# Fitting an antibody Fv to a response regulator receiver protein

A surface that mixes acids and bases with little hydrophobic area is hard to grip, because every polar group a binder covers needs a partner to replace the water it loses. That is the problem posed by this site on a response regulator receiver protein from unclassified Candidatus Dadabacteria. All structures and binding verdicts here come from computation, not experiment.

Target sequence: MAGTNQYPKIIVVLDDLFFSSKIKEAAKSLDLNLEFTKNTNGLIQKLKSEKPSLIIFDLNSKACNPLESIKEIKSLPDLNNIPILGYLSHIQTDLKDEAVKAGCDLVLPRSKFSKDLKEILTKYLTQKGQYST

Starting Fv: VH: DVQLQESGPSLVKPSQTLSLTCSVTGDSITNRRWSWIRKFPGNRLEYMGYVFNKDDTDYNPSLKSRISITRDTSKNQYYLDLNSVTTEDTATYYCANRLSEYWGQGTLVTVSA VL: DIVLTQSPATLSVTPGNSVSLSCRASQSVEVLLHWYQQKSHESPRLLIKYGETRASGIPSRFRGRGRGTRFRLSINSVETEDFGMYFCQQLLSSHSTFGGGTKLEIK

This is the structural model for those sequences.
């Protein structure tokens, strides 16, 4: 993609097959360009070369090191303006606090993210993350 | 800025194939799903289908036996072919992206003997 | 098919007054509904995306609300250029459907 195209790109960092299928279905309904990854090695370089409009993290993914990745992205001036959305189990209030501290722009319970997926995506991309819980 | 322009015949005889072209400027045709929509006399709008690639194309079931929507990425164009037309296919035909955010100006096609 | 029923079919209004147009879906379309204006001899013009988001360049007197099966388009203080046809469109299914339209006309 040459960077002049207006088709939004979203990078999703997760390792859950059920959730990746839900996000794919929503993306098709919304005509969104998605890329999934469960390996965060080289994620920074990918973000620099293919700057997305949104990054979504499964904050419960142990394999993806989401908090460390969010901190690193937000520490880089050329990447720190990319919106980051995270989702987690709502009973993990400490993890939610850590994600906000790491720089996550929106943190949602997994149940709400799953329930309102299309609505969150439409409002977040068109209104710069105005969606709130 | 994305712009779409329909072209093709304004008159088609019954039983023939209606063939229209949409020329897209301001975006690569490979970046979006592209659709055809028609408006009948009496202001009824009908979504006809969309194309993206051979594995991601879908048609209105009422038209599925006689419609084909294809693209040519080298010309940045996509096409409507509607077979075996009748007078009931008389309508203004629009090209638009699948989300219907950008529309062509429309072209009236009359099906008449 | 998801059927969209628009009401009323015709709405007569004096400029300066406010109106509300209804679109009801036969099943939930979540927030995936757009509103369009179409004046005579013009292409449809996108007014509202995804139930409530105004498209670029659309005046703030146009407001959308709703989710699921019930949606409304409000026009505060109708202006003379607002007269014409209004359509809703659902985008949930892979091939979308349109409502039958509401004609907004001068009283």
């Amino acid at each position: 993609m040459a960077g002049t195209n207006q088709y939004p790109k979203i990078i999703v960092v997760l390792d859950d097959l059920f959730f990746s299928s839900k996000i794919k279905e929503a993306a098709k309904s919304l005509d969104l360009n998605l890329e999934f990854t469960k390996n965060t090695n080289g994620l920074i370089q990918k973000l620099k070369s293919e700057k997305p409009s949104l990054i979504i993290f499964d904050l419960n993914s142990k394999a993806c090191n989401p908090l460390e990745s969010i901190k690193e992205i937000k520490s880089l001036p050329d990447l720190n303006n990319i919106p980051i959305l995270g989702y987690l189990s709502h009973i993990q209030t400490d993890l939610k606090d850590e994600a906000v501290k790491a720089g996550c722009d929106l943190v949602l319970p997994r149940s709400k993210f799953s329930k309102d997926l299309k609505e969150i995506l439409t409002k977040y991309l068109t209104q710069k993350g105005q969606y709130s819980t | 800025d994305v712009q779409l322009q329909e072209s093709g015949p304004s008159l088609v005889k019954p039983s023939q194939t209606l063939s229209l072209t949409c020329s897209v400027t301001g975006d690569s045709i490979t970046n979006r799903r592209w659709s055809w929509i028609r408006k009948f006399p009496g202001n009824r709008l009908e979504y006809m289908g969309y194309v993206f690639n051979k594995d991601d194309t879908d048609y209105n079931p009422s038209l599925k036996s006689r419609i084909s929507i294809t693209r040519d990425t080298s010309k940045n164009q996509y096409y409507l072919d509607l077979n075996s037309v009748t007078t009931e296919d008389t309508a203004t035909y629009y090209c638009a992206n699948r989300l219907s955010e950008y529309w062509g100006q429309g072209t009236l096609v009359t099906v008449s003997a | 098919d998801i059927v969209l029923t628009q009401s009323p079919a015709t709405l007569s209004v004096t400029p300066g007054n406010s109106v509300s147009l209804s679109c009801r879906a036969s099943q939930s379309v979540e927030v995936l509904l757009h509103w369009y204006q179409q004046k005579s001899h013009e292409s449809p013009r996108l007014l509202i995306k995804y139930g409530e988001t105004r498209a670029s360049g659309i005046p703030s007197r146009f407001r959308g609300r709703g989710r699921g099966t019930r949606f409304r388009l409000s026009i505060n203080s109708v202006e003379t250029e607002d007269f014409g046809m209004y359509f809703c469109q659902q985008l949930l299914s892979s091939h979308s459907t349109f409502g039958g339209g509401t004609k907004l006309e001068i009283k």

Binder residues carry HC (heavy chain) or LC (light chain) and are numbered sequentially along each chain, not by an antibody scheme. Each variant is built on, and compared with, the template: the best design up to that point.

## LC V31N, LC T53V and LC L92Y

Versus the starting design, this variant is probably the stronger binder. In CDR-L1, LC N31 keeps valine's contact with target E119 and adds a hydrogen bond to target T122. In CDR-L3, LC Y92 still lies against target K118 and gains backbone hydrogen bonds with target S29 and K118. LC V53 only grazes target T126. The new bonds plausibly help, though no substitution is tested alone. All three enter the template.

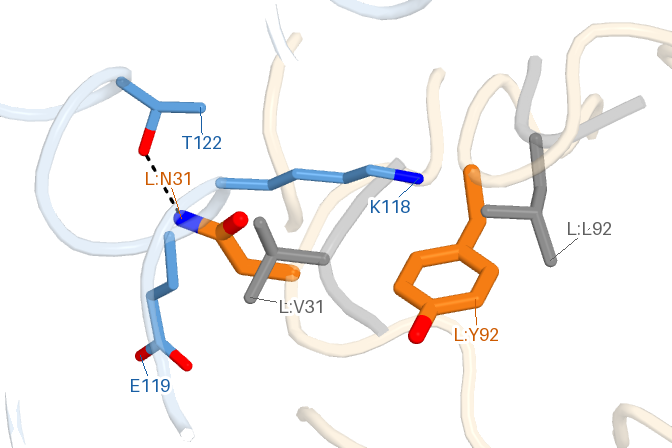
LC V31N and LC L92Y near target K118, E119 and T122, with old side chains gray, new ones orange and target residues blue. Each close-up shows one of several predicted models, with close polar atoms joined by dashes; the description keeps to bonds found in a majority of the models.

## HC R33W, HC R98E and LC V53L

This combination is computed to bind much more weakly, with no reliable placement on the target. In the template, HC R33 (CDR-H1) forms a salt bridge with target D31, and HC R98 (CDR-H3) rests against the same residue. Removing both positive charges and putting an acid near that aspartate is a likelier cause than the marginal LC V53L.

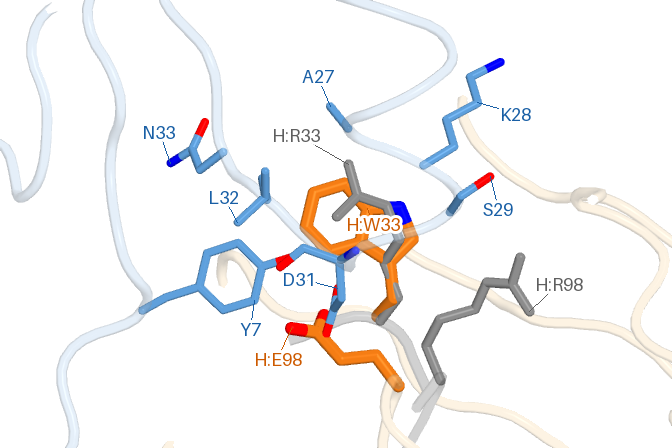
HC R33W and HC R98E, laid onto the template's pose, near target K28, D31 and L32.

## LC E30Y and LC Y50T

With this pair, predicted affinity falls sharply and the binding mode becomes uncertain. LC E30 hydrogen-bonds to the backbone of target E119 in the template, while LC Y50 (CDR-L2) leans on target T122. Threonine may be too short to replace that ring, or the new tyrosine may crowd the helix.

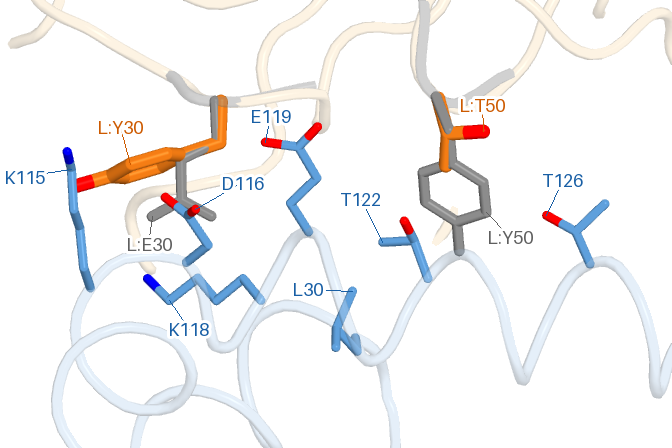
LC E30Y and LC Y50T, laid onto the template's pose, near target E119 and T122.

## LC L32F and LC L91Y

Versus the template, this variant is probably a far weaker binder, and no dependable complex emerges. LC L32 sits among target L30, K118 and T122, while LC L91 just brushes target S29. Aromatic rings may be too bulky for one or both spaces.

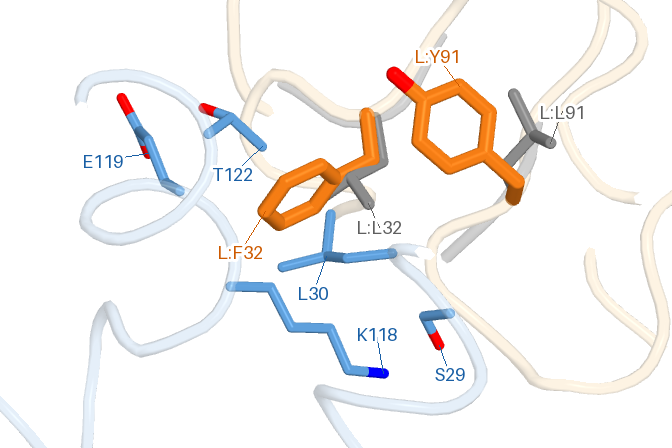
LC L32F and LC L91Y, laid onto the template's pose, near target S29, L30, K118 and T122.

## LC E30Q

The computed result for LC E30Q is tighter binding. The glutamate sits close to the like charge of target E119. Glutamine keeps the contact and the hydrogen bond to that residue's backbone, and adds one to the backbone of target K115. A neutral amide of the same length probably relieves repulsion while supplying a donor. It joins the template.

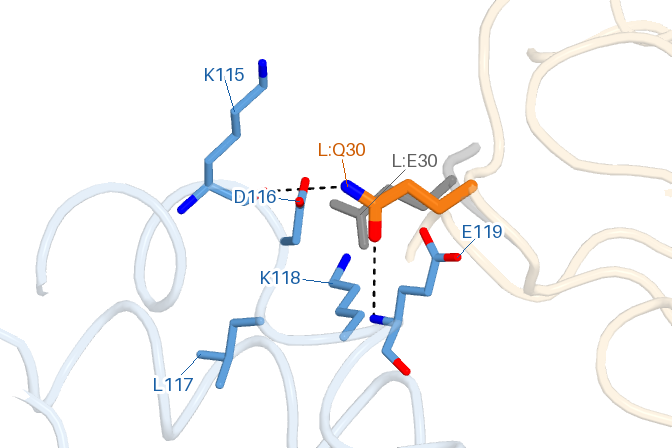
LC E30Q near target K115 and E119.

## HC N31D and HC D55G

Where these substitutions are made, predicted affinity climbs. HC D31 (CDR-H1) lies against target Y7 just as the asparagine does, and HC G55 (CDR-H2) gives up a faint contact with target K28. The contacts do not explain the gain. Both substitutions are carried forward.

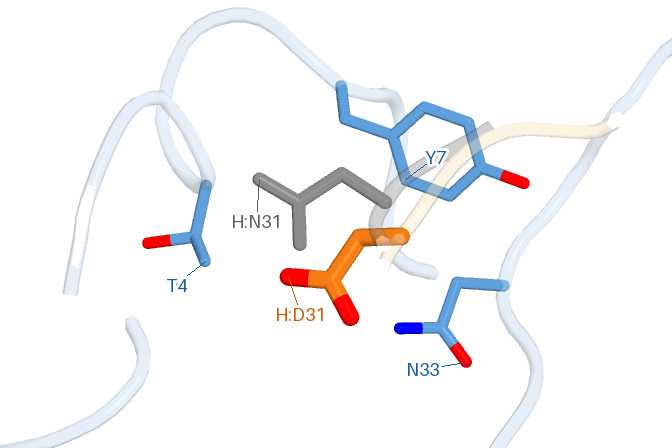
HC N31D near target T4, Y7 and N33.

## HC Y50S, HC L99K and LC L91T

This variant probably binds far more weakly than the template and cannot be placed reliably. HC L99 (CDR-H3) covers target L30 and D31, whereas HC Y50 and LC L91 only skim target K28 and S29, respectively. Lysine may be a poor partner for the target leucine, and the smaller residues may leave the binder's loops less supported.

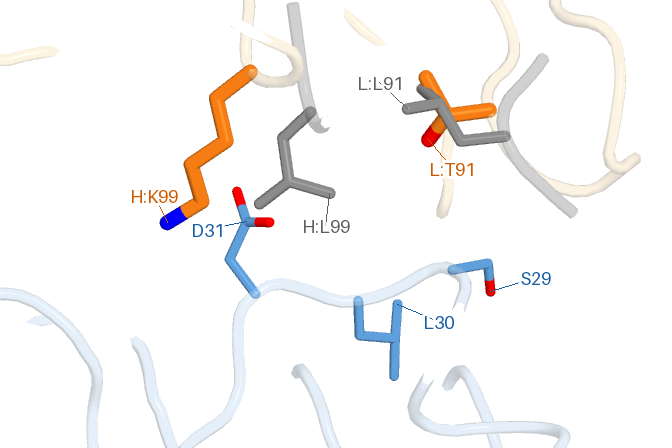
HC L99K and LC L91T near target S29, L30 and D31.

## HC S28Y, HC D31M and HC F52S

Much weaker binding is computed for this set. HC M31 trades the contact with target Y7 for a light touch on target T4, HC Y28 grazes target A2, and HC position 52 makes no lasting contact either way. The unchanged HC R33 loses its packing against target D31 and its hydrogen bonds to the backbone there and at target L32, gaining one at target K28. Disturbing its neighbours may unseat this arginine.

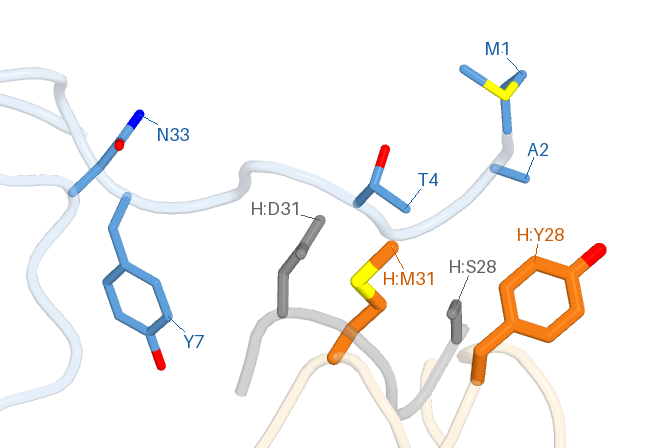
HC D31M and HC S28Y near target A2, T4 and Y7.

## HC R98G

With HC R98G, predicted affinity drops. The arginine hydrogen-bonds to the backbone of target K28 and rests on target D31, which glycine scarcely reaches. HC R33 shifts its bonding from target L32 toward S29, LC Y50 leaves target L30, and LC Y92 loses its bond with target S29. The long side chain appears to steady contacts across both chains.

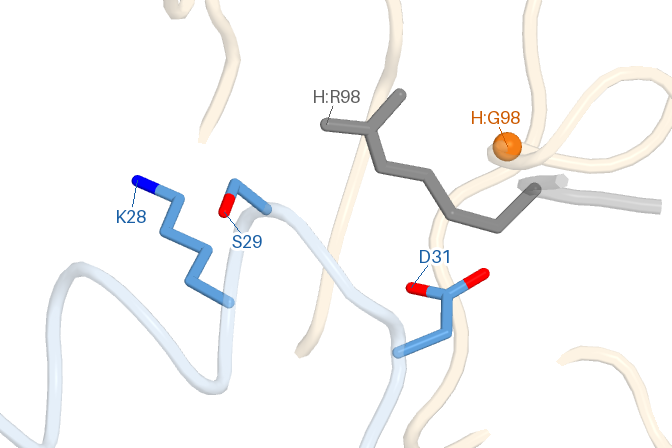
HC R98G near target K28, S29 and D31.

## HC D31Q and LC N31Y

Against the template, this variant is probably the weaker binder by a wide margin. HC Q31 still meets target Y7. LC Y31 lies against target E119 and K123 but lacks the hydrogen bond to target T122, and LC L32 also loses hold of that threonine. The ring may displace a closer polar fit, though HC D31Q could contribute.

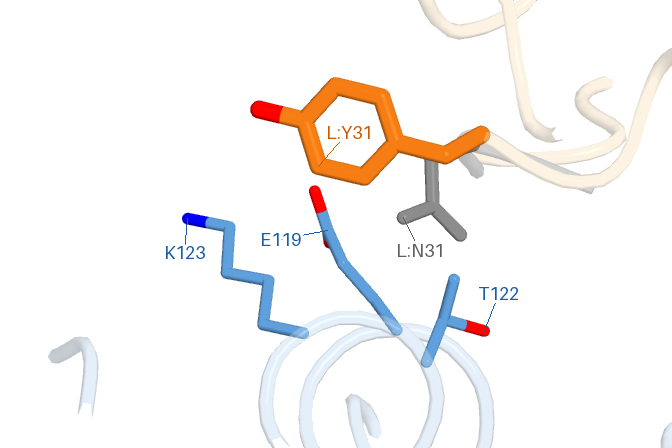
LC N31Y near target E119, T122 and K123.

## HC Y50D and LC S56W

The computation gives much weaker binding for this pair. LC W56 (CDR-L2) finds a new contact at the target's terminal T133, while HC D50 loses tyrosine's slight touch on target K28. The Fv shifts, costing HC R33 its salt bridge with target D31 and HC R98 its bond to the target K28 backbone. A peripheral gain seems poor compensation for those central losses.

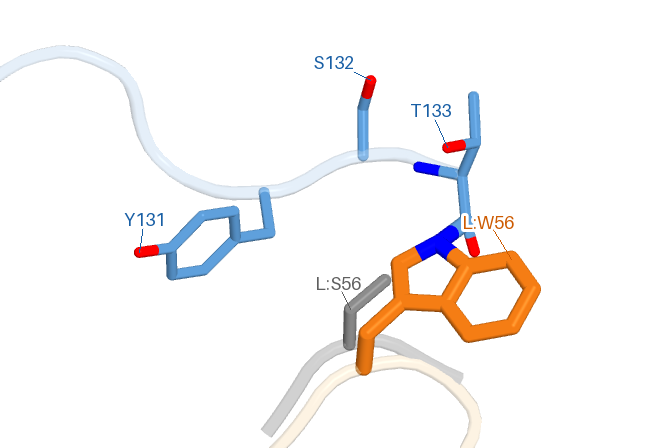
LC S56W near target Y131, S132 and T133.

## HC R33N

Where HC R33N is made, predicted affinity falls steeply. Asparagine still touches and hydrogen-bonds to target D31, but the salt bridge and the bond to the target L32 backbone disappear. The Fv moves, and both HC L99 and LC Y50 come off target L30. This lone substitution suggests that arginine's charge and reach help set the whole pose.

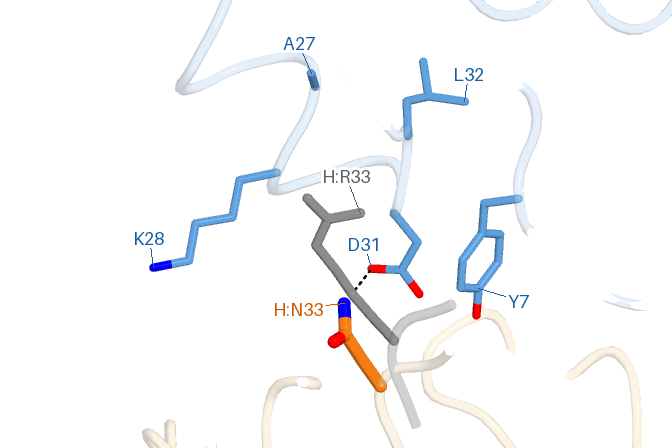
HC R33N near target K28, D31 and L32.

## HC Y50F, HC R98S and LC N31A

Relative to the template, this variant is probably a much weaker binder, with no trustworthy position on the target. HC Y50F removes a hydroxyl at a marginal contact. The other substitutions remove the side chains that hydrogen-bond to target T122 and the target K28 backbone, so weakening both chains together may be the cause.

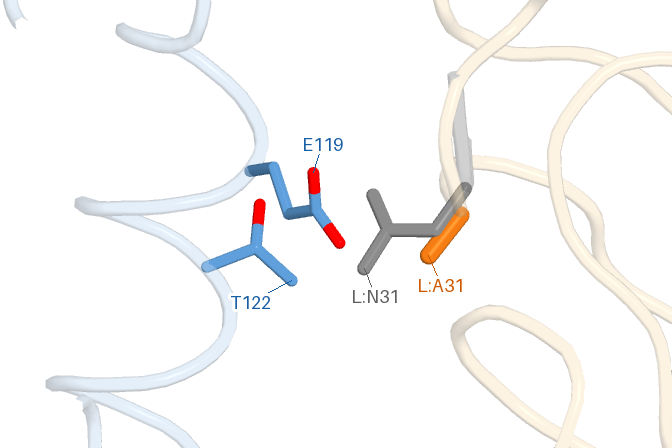
LC N31A near target E119 and T122.

## HC S28M and HC R33K

Computed binding is far weaker with this pair. HC position 28 has no persistent contact before or after. HC K33 keeps the salt bridge with target D31, but its backbone bonding moves from target D31 and L32 to Y7, K28 and L30. HC L99 and LC Y50 again lose their packing against target L30. Charge alone seems insufficient without arginine's flat, branched donor group, although HC S28M may share the cost.

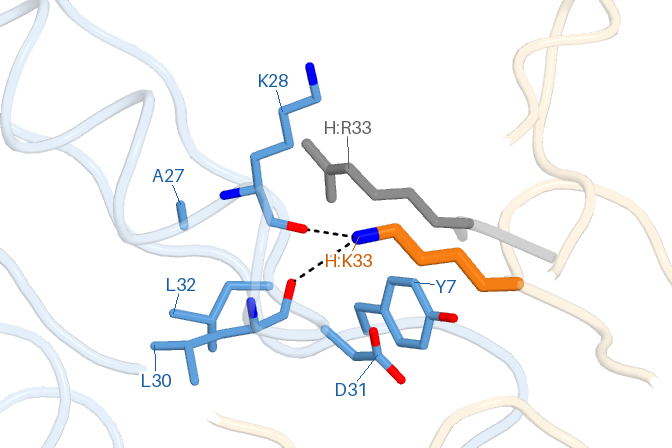
HC R33K near target Y7, K28, L30, D31 and L32.

## The resulting design

The best design carries HC N31D and D55G with LC E30Q, V31N, T53V and L92Y. It is predicted to bind far better than the starting Fv, with moderate confidence in the modelled interface.

Final Fv: VH: DVQLQESGPSLVKPSQTLSLTCSVTGDSITDRRWSWIRKFPGNRLEYMGYVFNKGDTDYNPSLKSRISITRDTSKNQYYLDLNSVTTEDTATYYCANRLSEYWGQGTLVTVSA VL: DIVLTQSPATLSVTPGNSVSLSCRASQSVQNLLHWYQQKSHESPRLLIKYGEVRASGIPSRFRGRGRGTRFRLSINSVETEDFGMYFCQQLYSSHSTFGGGTKLEIK

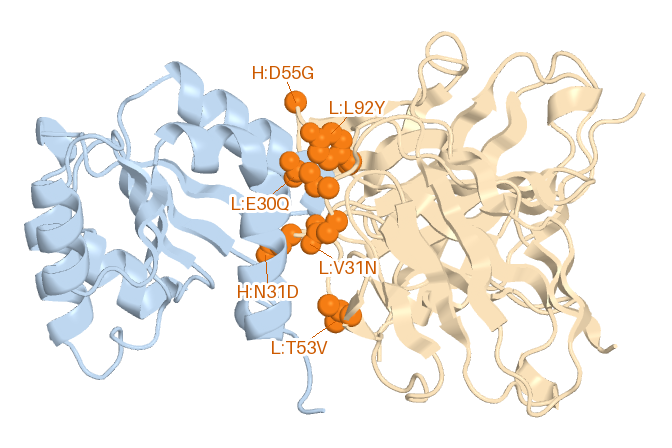
The final complex, with the target pale blue, the binder pale orange and side chains that differ from the start as orange spheres.

## What the target wants

Around target K28 to L32, the predictions favor arginine at HC 33 and HC 98, pairing with target D31 and the nearby backbone. Single substitutions support both. Along the helix from target K115 to T126, they favor neutral amides at LC 30, which is tested alone, and at LC 31. LC R67 supplies an untested salt bridge to target E119.

On evidence from combined substitutions, they also favor leucine at HC 99 and LC 32 and tyrosine at LC 50 around target L30, tyrosine at LC 92 against target K118, and aspartate at HC 31 beside target Y7.

The predictions argue against an acid next to target E119 and against shortening either heavy-chain arginine. More tentatively, they disfavor aromatic bulk in CDR-L1 and reaching for the target's termini at the expense of the central contacts.